Scientist: The target is a DUF1876 domain-containing protein from Micromonosporaceae: MTAMKRWNVEILIGEVDNRTYAEAQLYDEIRDDLVGTGQARLRPDEPDIPEIGDEIAVSRALSELGHRLLVAAAGDLEEATHHHVSLER

The starting binder is a nanobody, numbered sequentially along its chain: QVQLVESGGGSVQAGGSLRLSCAASGYTLSNGVVGWFRQAPGKEREGVAALFTRRGNAYYADSVKGRFTVSLDNAKNTVYLQMNSLKPEDTALYYCAARISLRSSRGGGSLPMYWGQGTQVTVSA

Co-folded model of the target and the binder:
């Protein structure tokens, strides 16, 4: 029987000056955490709409987290097969 | 009840250093965002630094970058703001604030922000 697994992604957002920073944290019961980070900066001549900064920063954090997962998968496969593995994003 | 208590403020001459402490009780800061803010009389409160406590990533306002450093002591459940090369324009009431991870919270996107009482920093020319 295949075990059922749950992964959790928690997103934390902070702001300093006119920059938004996000941290996307993937964790489950078994594996070490993977973390992606992202940031966004509003230009001085753009409307200050905080939701846009949040969306951009979070999107970038999630994209980095996704990439780190691919890198982890490539490394696990290389250990299992003793070959270099290249995975598409 | 989550409480944040700042300490370490005082008066110093320009070029001097101070270390502020933000001691937390009622919750462990090991996974959250802790910010330092400051407010000078007649001005809006501004963010000075943010620390994402799980991995230790820190971010700073341009006006303090290179001079201020934020850190966490997990054993003491305390966040520090080390302020070096202080300038008169750094004079302000300094606050710490935290948004903490509430993994069981149903209102995750609207996590409460907890604030300290503030500690005064005065930098004379």
């Amino acid at each position: 029987m295949t075990a059922m697994k749950r992964w959790n992604v928690e997103i934390l957002i902070g702001e300093v000056d006119n920059r938004t920073y996000a941290e996307a944290q993937l964790y489950d019961e078994i594996r070490d955490d993977l973390v992606g980070t992202g940031q966004a900066r509003l230009r001085p001549d753009e409307p200050d709409i905080p939701e846009i900064g949040d969306e951009i920063a979070v999107s970038r954090a999630l994209s980095e987290l996704g990439h780190r997962l691919l890198v982890a998968a490539a490394g696990d496969l290389e250990e299992a097969t003793h070959h270099h593995v290249s995975l598409e994003r | 009840q989550v409480q944040l208590v700042e300490s370490g403020g005082g008066s110093v001459q320009a070029g001097g250093s101070l270390r502020l402490s933000c001691a937390a009780s009622g919750y462990t800061l090991s996974n959250g965002v802790v910010g330092w803010f400051r407010q000078a009389p007649g001005k809006e409160r501004e963010g000075v630094a943010a620390l994402f406590t799980r991995r230790g990533n820190a971010y700073y306002a341009d006006s303090v970058k290179g001079r201020f450093t934020v850190s966490l002591d997990n054993a003491k459940n305390t966040v520090y703001l080390q302020m070096n090369s202080l300038k008169p324009e750094d004079t302000a009431l300094y606050y710490c604030a935290a948004r903490i991870s509430l993994r069981s919270s149903r209102g995750g996107g609207s996590l409460p922000m907890y604030w300290g009482q503030g500690t005064q920093v005065t930098v004379s020319a």

Where does it sit?

Colleague: On the target's strands, in a region spanning Glu10, Leu12 to Val16, Arg19, Tyr21 to Glu23, Gln25, Tyr27, Val35 and Thr37, with Asp17 and Asp33 in loops. Every structure here is computed, as is every judgement of whether binding rises, falls or holds; nothing is measured.

Scientist: Each round changes the binder's parent sequence, the best design so far. Is Ile100→Pro, in CDR3, predicted to improve on the start?

Colleague: No, it is a predicted step backward. Neither residue holds a steady contact with the target, though binder Asn31 loses its hydrogen bond to target Gln25 and binder Arg106 gains a salt bridge to target Glu55. Proline restricts the backbone, so it may act indirectly by reshaping the loop.

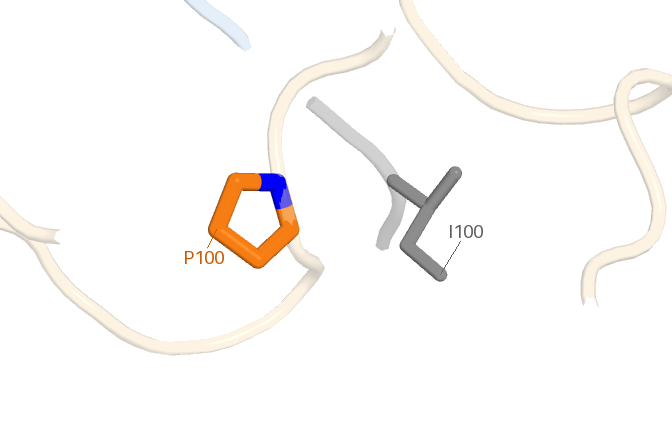
Ile100→Pro with the old binder laid onto the new pose and no target residue near enough to draw; close-ups show old side chains gray, new ones orange and target residues blue. The close-ups each come from a single predicted structure, whose polar contacts are dashed; the text follows the consensus of the predictions, so the two can differ.

Scientist: Do Gly32→Leu in CDR1 and Tyr59→Asp in CDR2 together strengthen binding?

Colleague: No, predicted binding gets much weaker. In the parent, Gly32 grazes target Leu12 and Tyr59 lies against target Tyr21. The variant cannot be placed reliably. Trading an aromatic ring for a short acid could remove useful packing, but this round cannot separate the two changes.

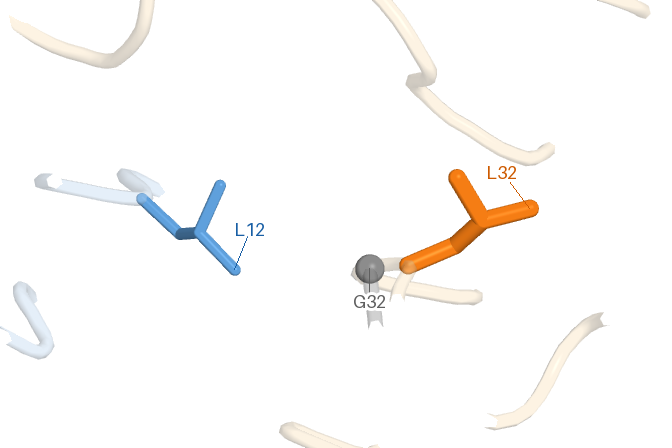
Gly32→Leu beside target Leu12, with the variant laid onto the earlier pose.

Scientist: Is Tyr59→Pro likely to strengthen binding?

Colleague: No, it probably weakens it. The model no longer settles on a convincing complex. Proline has no aromatic ring to offer target Tyr21, and it may also distort the binder's backbone.

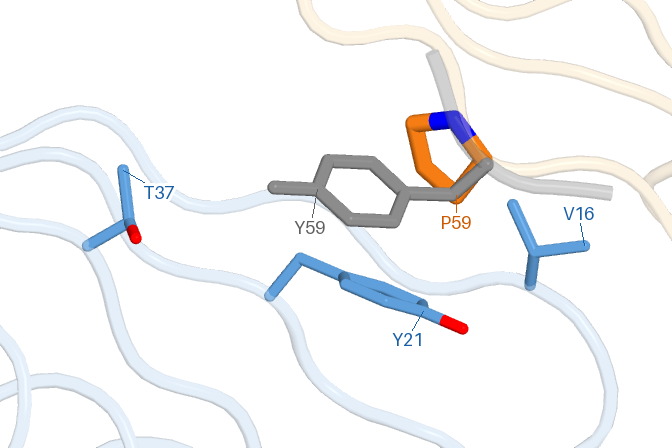
Tyr59→Pro with target Val16, Tyr21 and Thr37.

Scientist: What's the verdict on Gly32→Asp?

Colleague: Neutral, with predicted binding about the same. Aspartate only brushes target Leu12, as glycine does. Binder Arg55 gains a salt bridge to target Asp33, without evident benefit. Position 32 seems to have room for a side chain, even a charged one.

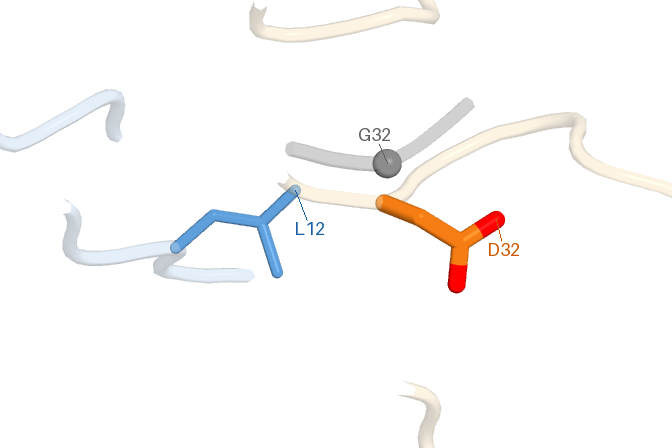
Gly32→Asp near target Leu12.

Scientist: Would Phe52→Pro, in CDR2, count as affinity-maturing?

Colleague: No, it sharply erodes predicted affinity. Phe52 rests on target Leu12, Ile13, Tyr21 and Glu23, while the proline variant has no dependable placement. A broad, flat ring can cover neighbouring strands, and proline is presumably too small to replace it.

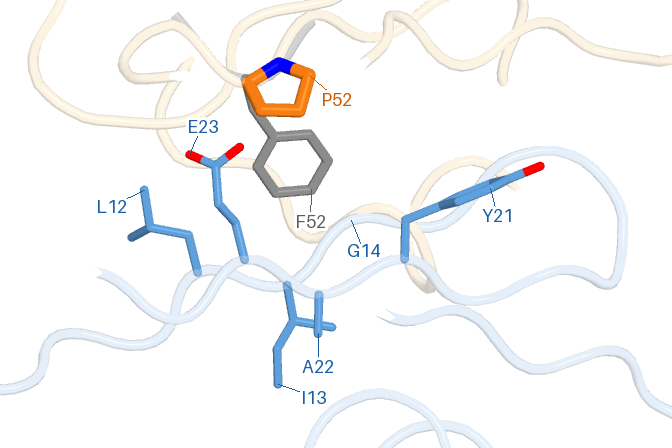
Phe52→Pro laid onto the earlier pose, with target Leu12, Ile13, Tyr21 and Glu23.

Scientist: How does Tyr59→Phe alter recognition of the target?

Colleague: Predicted recognition becomes far worse. Phenylalanine keeps the ring that meets target Tyr21 and lacks only the hydroxyl, yet the model cannot place the variant with confidence. The hydroxyl may matter, but Tyr59 shows no hydrogen bond to the target, so the contacts don't explain this.

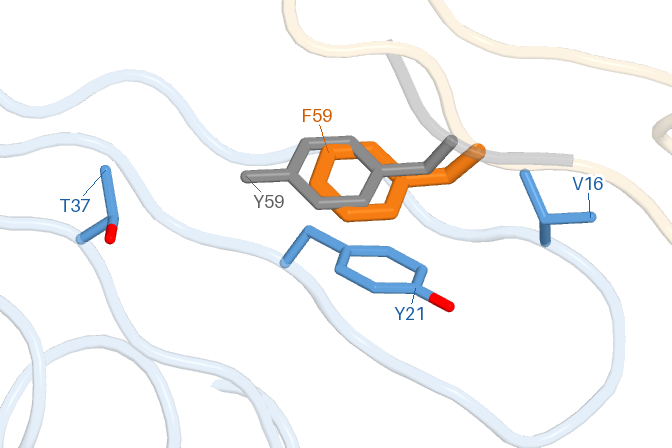
Tyr59→Phe with target Val16, Tyr21 and Thr37.

Scientist: Is Arg103→Ser, in CDR3, predicted to beat the parent sequence?

Colleague: No, they come out roughly equal. Arg103 forms a salt bridge with target Glu10 and both hydrogen-bonds to and leans on target Tyr27. Serine keeps none of that, while binder Arg54 gains packing against target Asp33. Exposed polar contacts compete with water, which may be why losing them costs so little.

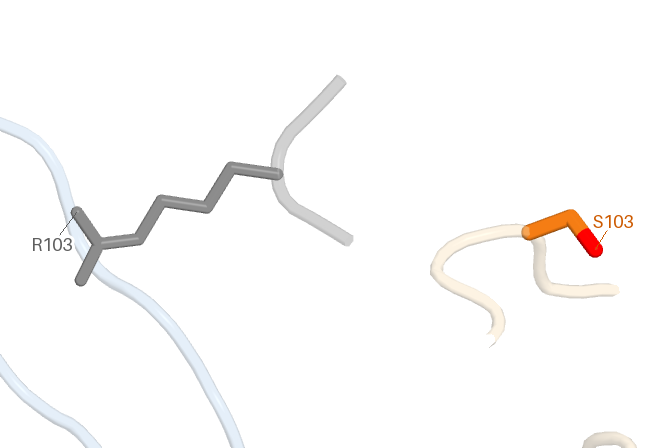
Arg103→Ser with the old binder laid onto the new pose and no target residue within drawing range.

Scientist: Does Tyr59→Trp strengthen binding?

Colleague: No, modelled binding gets far weaker. No trustworthy arrangement emerges, so there is no new contact to compare with tyrosine's hold on target Tyr21. Tryptophan's larger ring may fit poorly, and being aromatic is apparently not enough here.

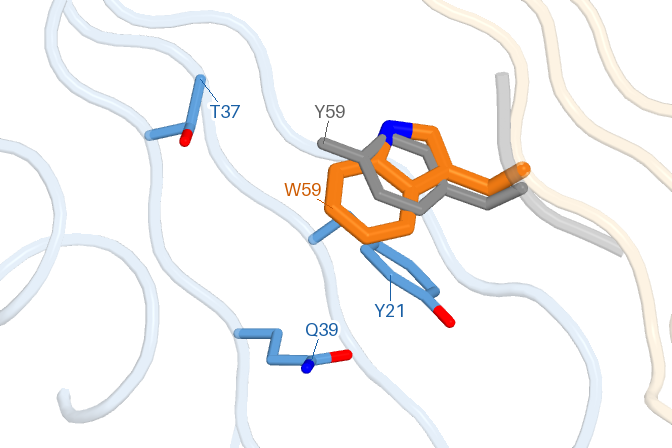
Tyr59→Trp with target Tyr21, Thr37 and Gln39.

Scientist: Is Gly32→Met likely to strengthen binding?

Colleague: No, it is probably neutral. Despite its length, methionine still only skims target Leu12. Binder Ser101 loses its hydrogen bond to target Glu10, and binder Arg106 gains a salt bridge to target Glu55. With an acid and a hydrophobic chain both tolerated, position 32 looks peripheral.

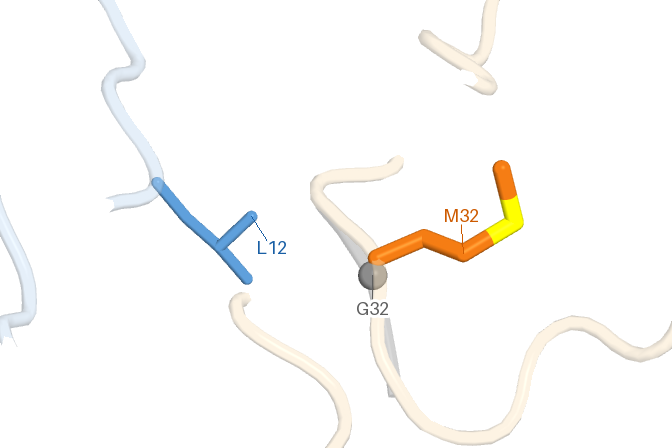
Gly32→Met near target Leu12.

Scientist: What's the verdict on Tyr59→Lys?

Colleague: Strongly unfavourable, with much weaker predicted binding. Lysine can in principle lie along an aromatic ring such as target Tyr21, but this variant's position is left uncertain. A flexible, charged chain seems unable to supply the particular fit that tyrosine has.

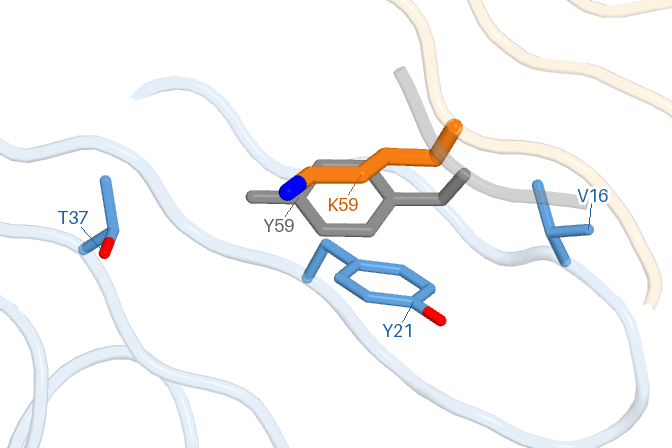
Tyr59→Lys with target Val16, Tyr21 and Thr37.

Scientist: Would Ala50→Leu, in CDR2, count as affinity-maturing?

Colleague: Yes, predicted affinity improves. Alanine scarcely reaches target Val16, whereas leucine settles against target Gly14, Val16 and Tyr21. Glycine has no side chain, so leucine plausibly fills the space above it and buries nonpolar surface. The gain comes despite the loss of hydrogen bonds from binder Asn31 to target Gln25 and binder Ser101 to target Glu10. Leu50 joins the parent sequence.

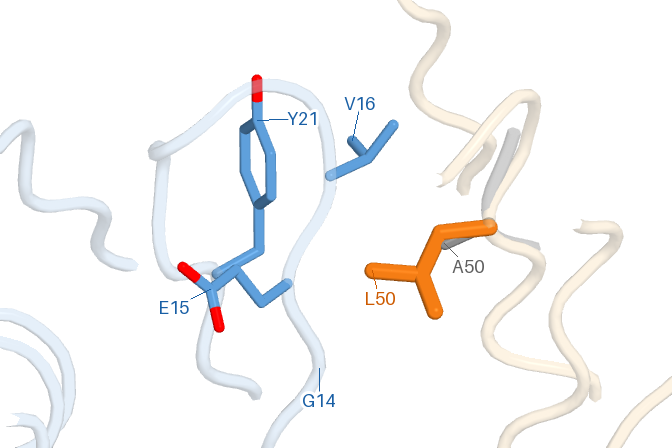
Ala50→Leu with target Gly14, Glu15, Val16 and Tyr21.

Scientist: How do Leu50→Phe and Tyr59→Leu together alter recognition?

Colleague: Predicted recognition worsens greatly. Both parent residues touch target Tyr21, with Leu50 also covering target Gly14 and Val16, and the variant yields no credible complex. Phenylalanine might crowd that space, but the earlier Tyr59 results suggest that losing tyrosine could suffice.

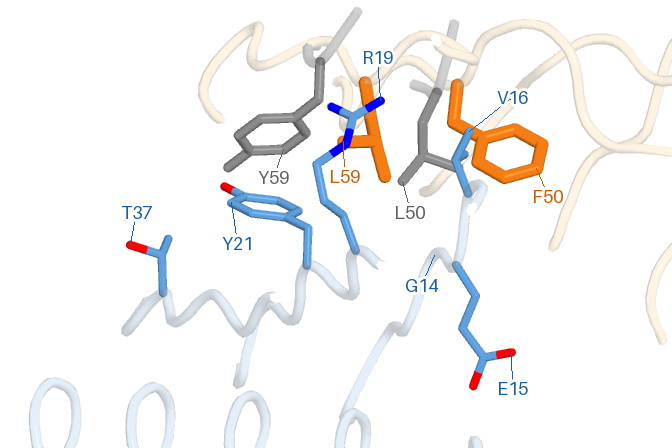
Leu50→Phe and Tyr59→Leu with target Gly14, Val16, Arg19 and Tyr21.

Scientist: Is Phe52→Ser predicted to improve on the parent sequence?

Colleague: No, it is a large step backward in the prediction. Phe52 now covers target Leu12, Tyr21, Ala22 and Glu23, and with serine the binder finds no reliable seat. Since serine lacks proline's backbone constraint, the missing ring is the likelier common cause.

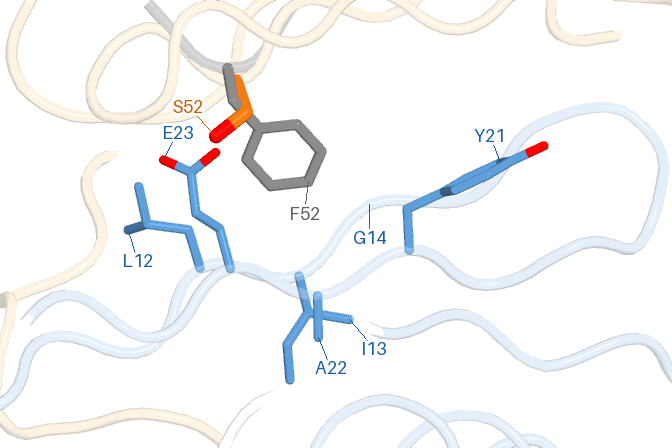
Phe52→Ser laid onto the earlier pose, with target Leu12, Tyr21, Ala22 and Glu23.

Scientist: Do Val33→Leu in CDR1 and Arg55→Ser in CDR2 strengthen binding?

Colleague: Yes, together they strengthen predicted binding. Binder Val33 lightly touches target Ile13, and leucine extends that faint contact to target Gly14. Arg55 rests on target Val35, whereas serine hydrogen-bonds to target Glu23. A small hydroxyl suits a nearby carboxylate, and leucine adds nonpolar reach, but neither can take the credit alone. Both are carried forward.

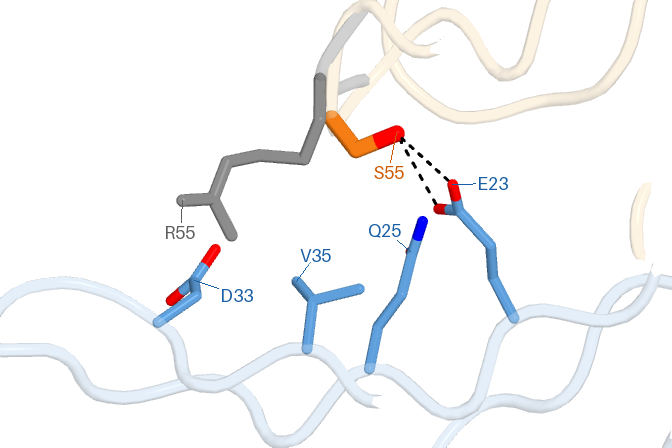
Arg55→Ser with target Glu23, Gln25, Asp33 and Val35.

Scientist: Are Leu33→Arg and Leu50→Lys likely to strengthen binding?

Colleague: No, they probably weaken it severely. The parent's leucines sit over target Ile13, Gly14, Val16 and Tyr21, and the variant has no well-defined placement. Although the target carries many acids, this patch is largely nonpolar, so burying a charge could be costly. Either change might be responsible.

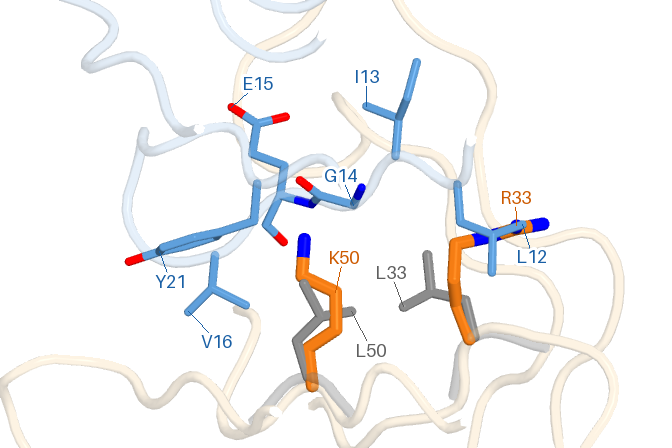
Leu33→Arg and Leu50→Lys laid onto the earlier pose, with target Ile13, Gly14, Val16 and Tyr21.

Scientist: What's the verdict on Asn31→Asp in CDR1 with Arg99→Val in CDR3?

Colleague: Neutral, with predicted binding essentially unchanged. Asn31 grazes target Glu10 and Gln25, while aspartate grazes target Tyr27. Valine gives up Arg99's slight touch on target Ile13. Other contacts shuffle: binder Leu33 gains target Leu12, binder Leu50 trades target Tyr21 for Glu15, and binder Phe52 loses target Ala22. Both changed positions seem marginal, so the parent stays.

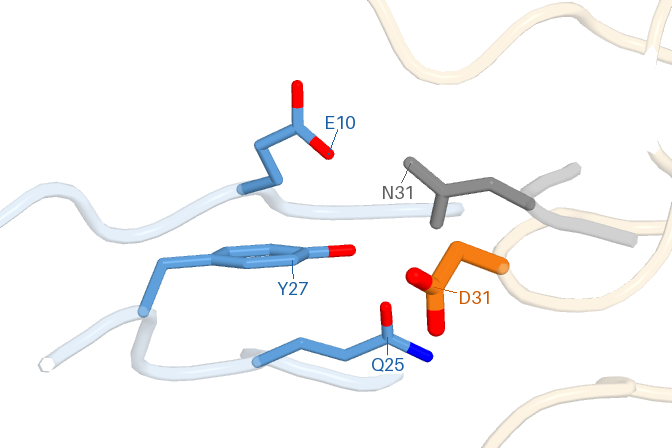
Asn31→Asp with target Glu10, Gln25 and Tyr27.

Scientist: Would Arg54→Lys, in CDR2, with Arg99→Val count as affinity-maturing?

Colleague: No, predicted affinity stays flat. Arg54 lies against target Gln25 and Tyr27 and forms a salt bridge with target Asp33; lysine keeps only the Gln25 contact. Val99 again has no lasting contact, and the binder's Leu33 and Leu50 shift as in the previous round. Unless the changes offset each other, that salt bridge contributes little.

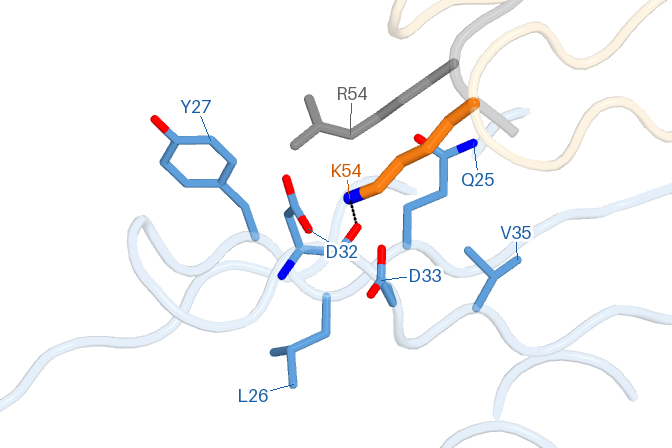
Arg54→Lys with target Gln25, Tyr27 and Asp33.

Scientist: How do Leu50→Ile and Phe52→Leu alter recognition?

Colleague: Modelled recognition is much worse. Isoleucine keeps leucine's contacts with target Gly14, Val16 and Tyr21. Leu52, however, reaches only target Glu23, giving up Leu12, Tyr21 and Ala22. Binder Arg54 also leaves target Tyr27, and binder Asn57 loses its hydrogen bond to target Glu23. The pattern points toward the lost ring, although the changes aren't tested separately.

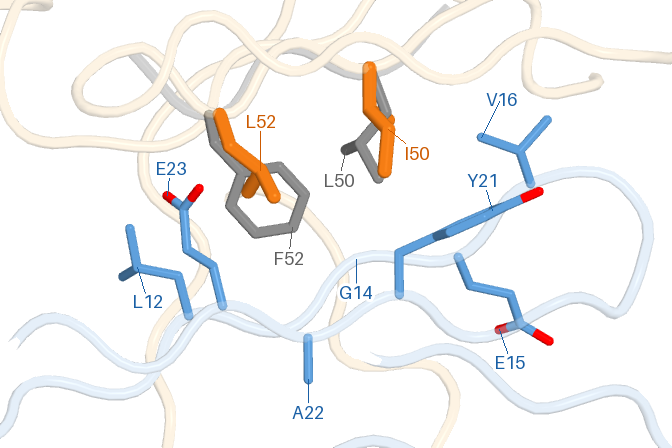
Phe52→Leu and Leu50→Ile with target Leu12, Gly14, Val16, Tyr21, Ala22 and Glu23.

Scientist: Is Arg54→Leu predicted to improve on the parent sequence?

Colleague: Yes, it is a predicted improvement, and it is kept. Leucine gives up the salt bridge to target Asp33 and the contact with target Tyr27, and nestles against target Gln25, Asp33 and Val35. Binder Leu102 gains packing and a backbone hydrogen bond with target Glu10. Meanwhile binder Leu50 trades target Tyr21 for Glu15, and binder Asn57 loses its bond to target Glu23. Compact nonpolar packing seems to suit this spot better than a long, charged chain.

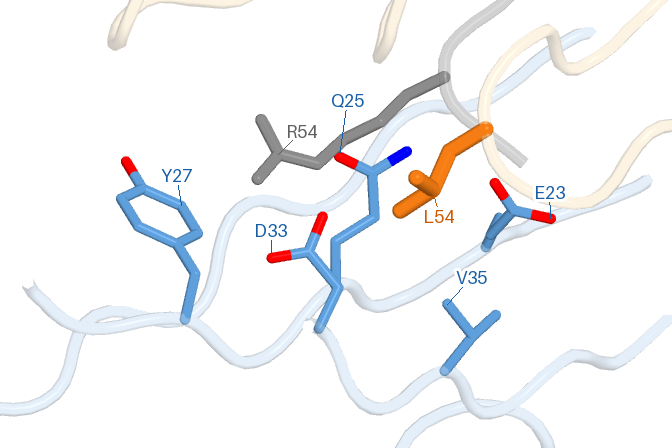
Arg54→Leu with target Gln25, Tyr27, Asp33 and Val35.

Scientist: Which design is best overall?

Colleague: The one carrying Val33→Leu, Ala50→Leu, Arg54→Leu and Arg55→Ser. It is predicted to bind far better than the start, and its interface is modelled with confidence.

Its sequence is: QVQLVESGGGSVQAGGSLRLSCAASGYTLSNGLVGWFRQAPGKEREGVALLFTLSGNAYYADSVKGRFTVSLDNAKNTVYLQMNSLKPEDTALYYCAARISLRSSRGGGSLPMYWGQGTQVTVSA

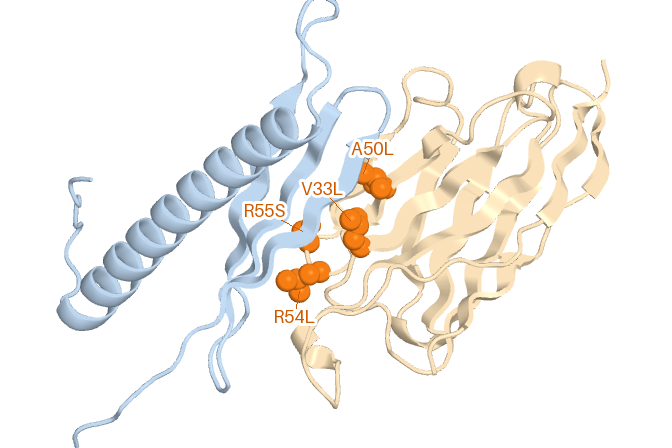
The whole final complex, with the target pale blue, the binder pale orange and side chains that differ from the start as orange spheres.

Scientist: So what does this target want from a binder?

Colleague: The predictions favour close packing across its strands, mainly from CDR2. They favour keeping the binder's Phe52 over target Leu12, Tyr21, Ala22 and Glu23, and its Tyr59 against target Tyr21. Leucine suits binder position 50, over target Gly14 to Val16, and position 54, beside target Gln25, Asp33 and Val35. Binder Leu33, on target Leu12, and Ser55, hydrogen-bonded to target Glu23, are supported as a pair.

Polar contacts surround that core. The binder's Ser101 and Leu102 hydrogen-bond to target Glu10, its Arg103 now pairs with target Asp33, and its framework Asp62, never varied, pairs with target Arg19. Individual salt bridges can be dispensable, though, and binder positions 31, 32 and 99 appear tolerant.

The predictions argue against shrinking Phe52, replacing Tyr59 even with another aromatic, putting proline at binder position 100, or placing positive charges at 33 and 50 together. They favour well-fitted, mostly nonpolar side chains over added charge, despite the target's many acids.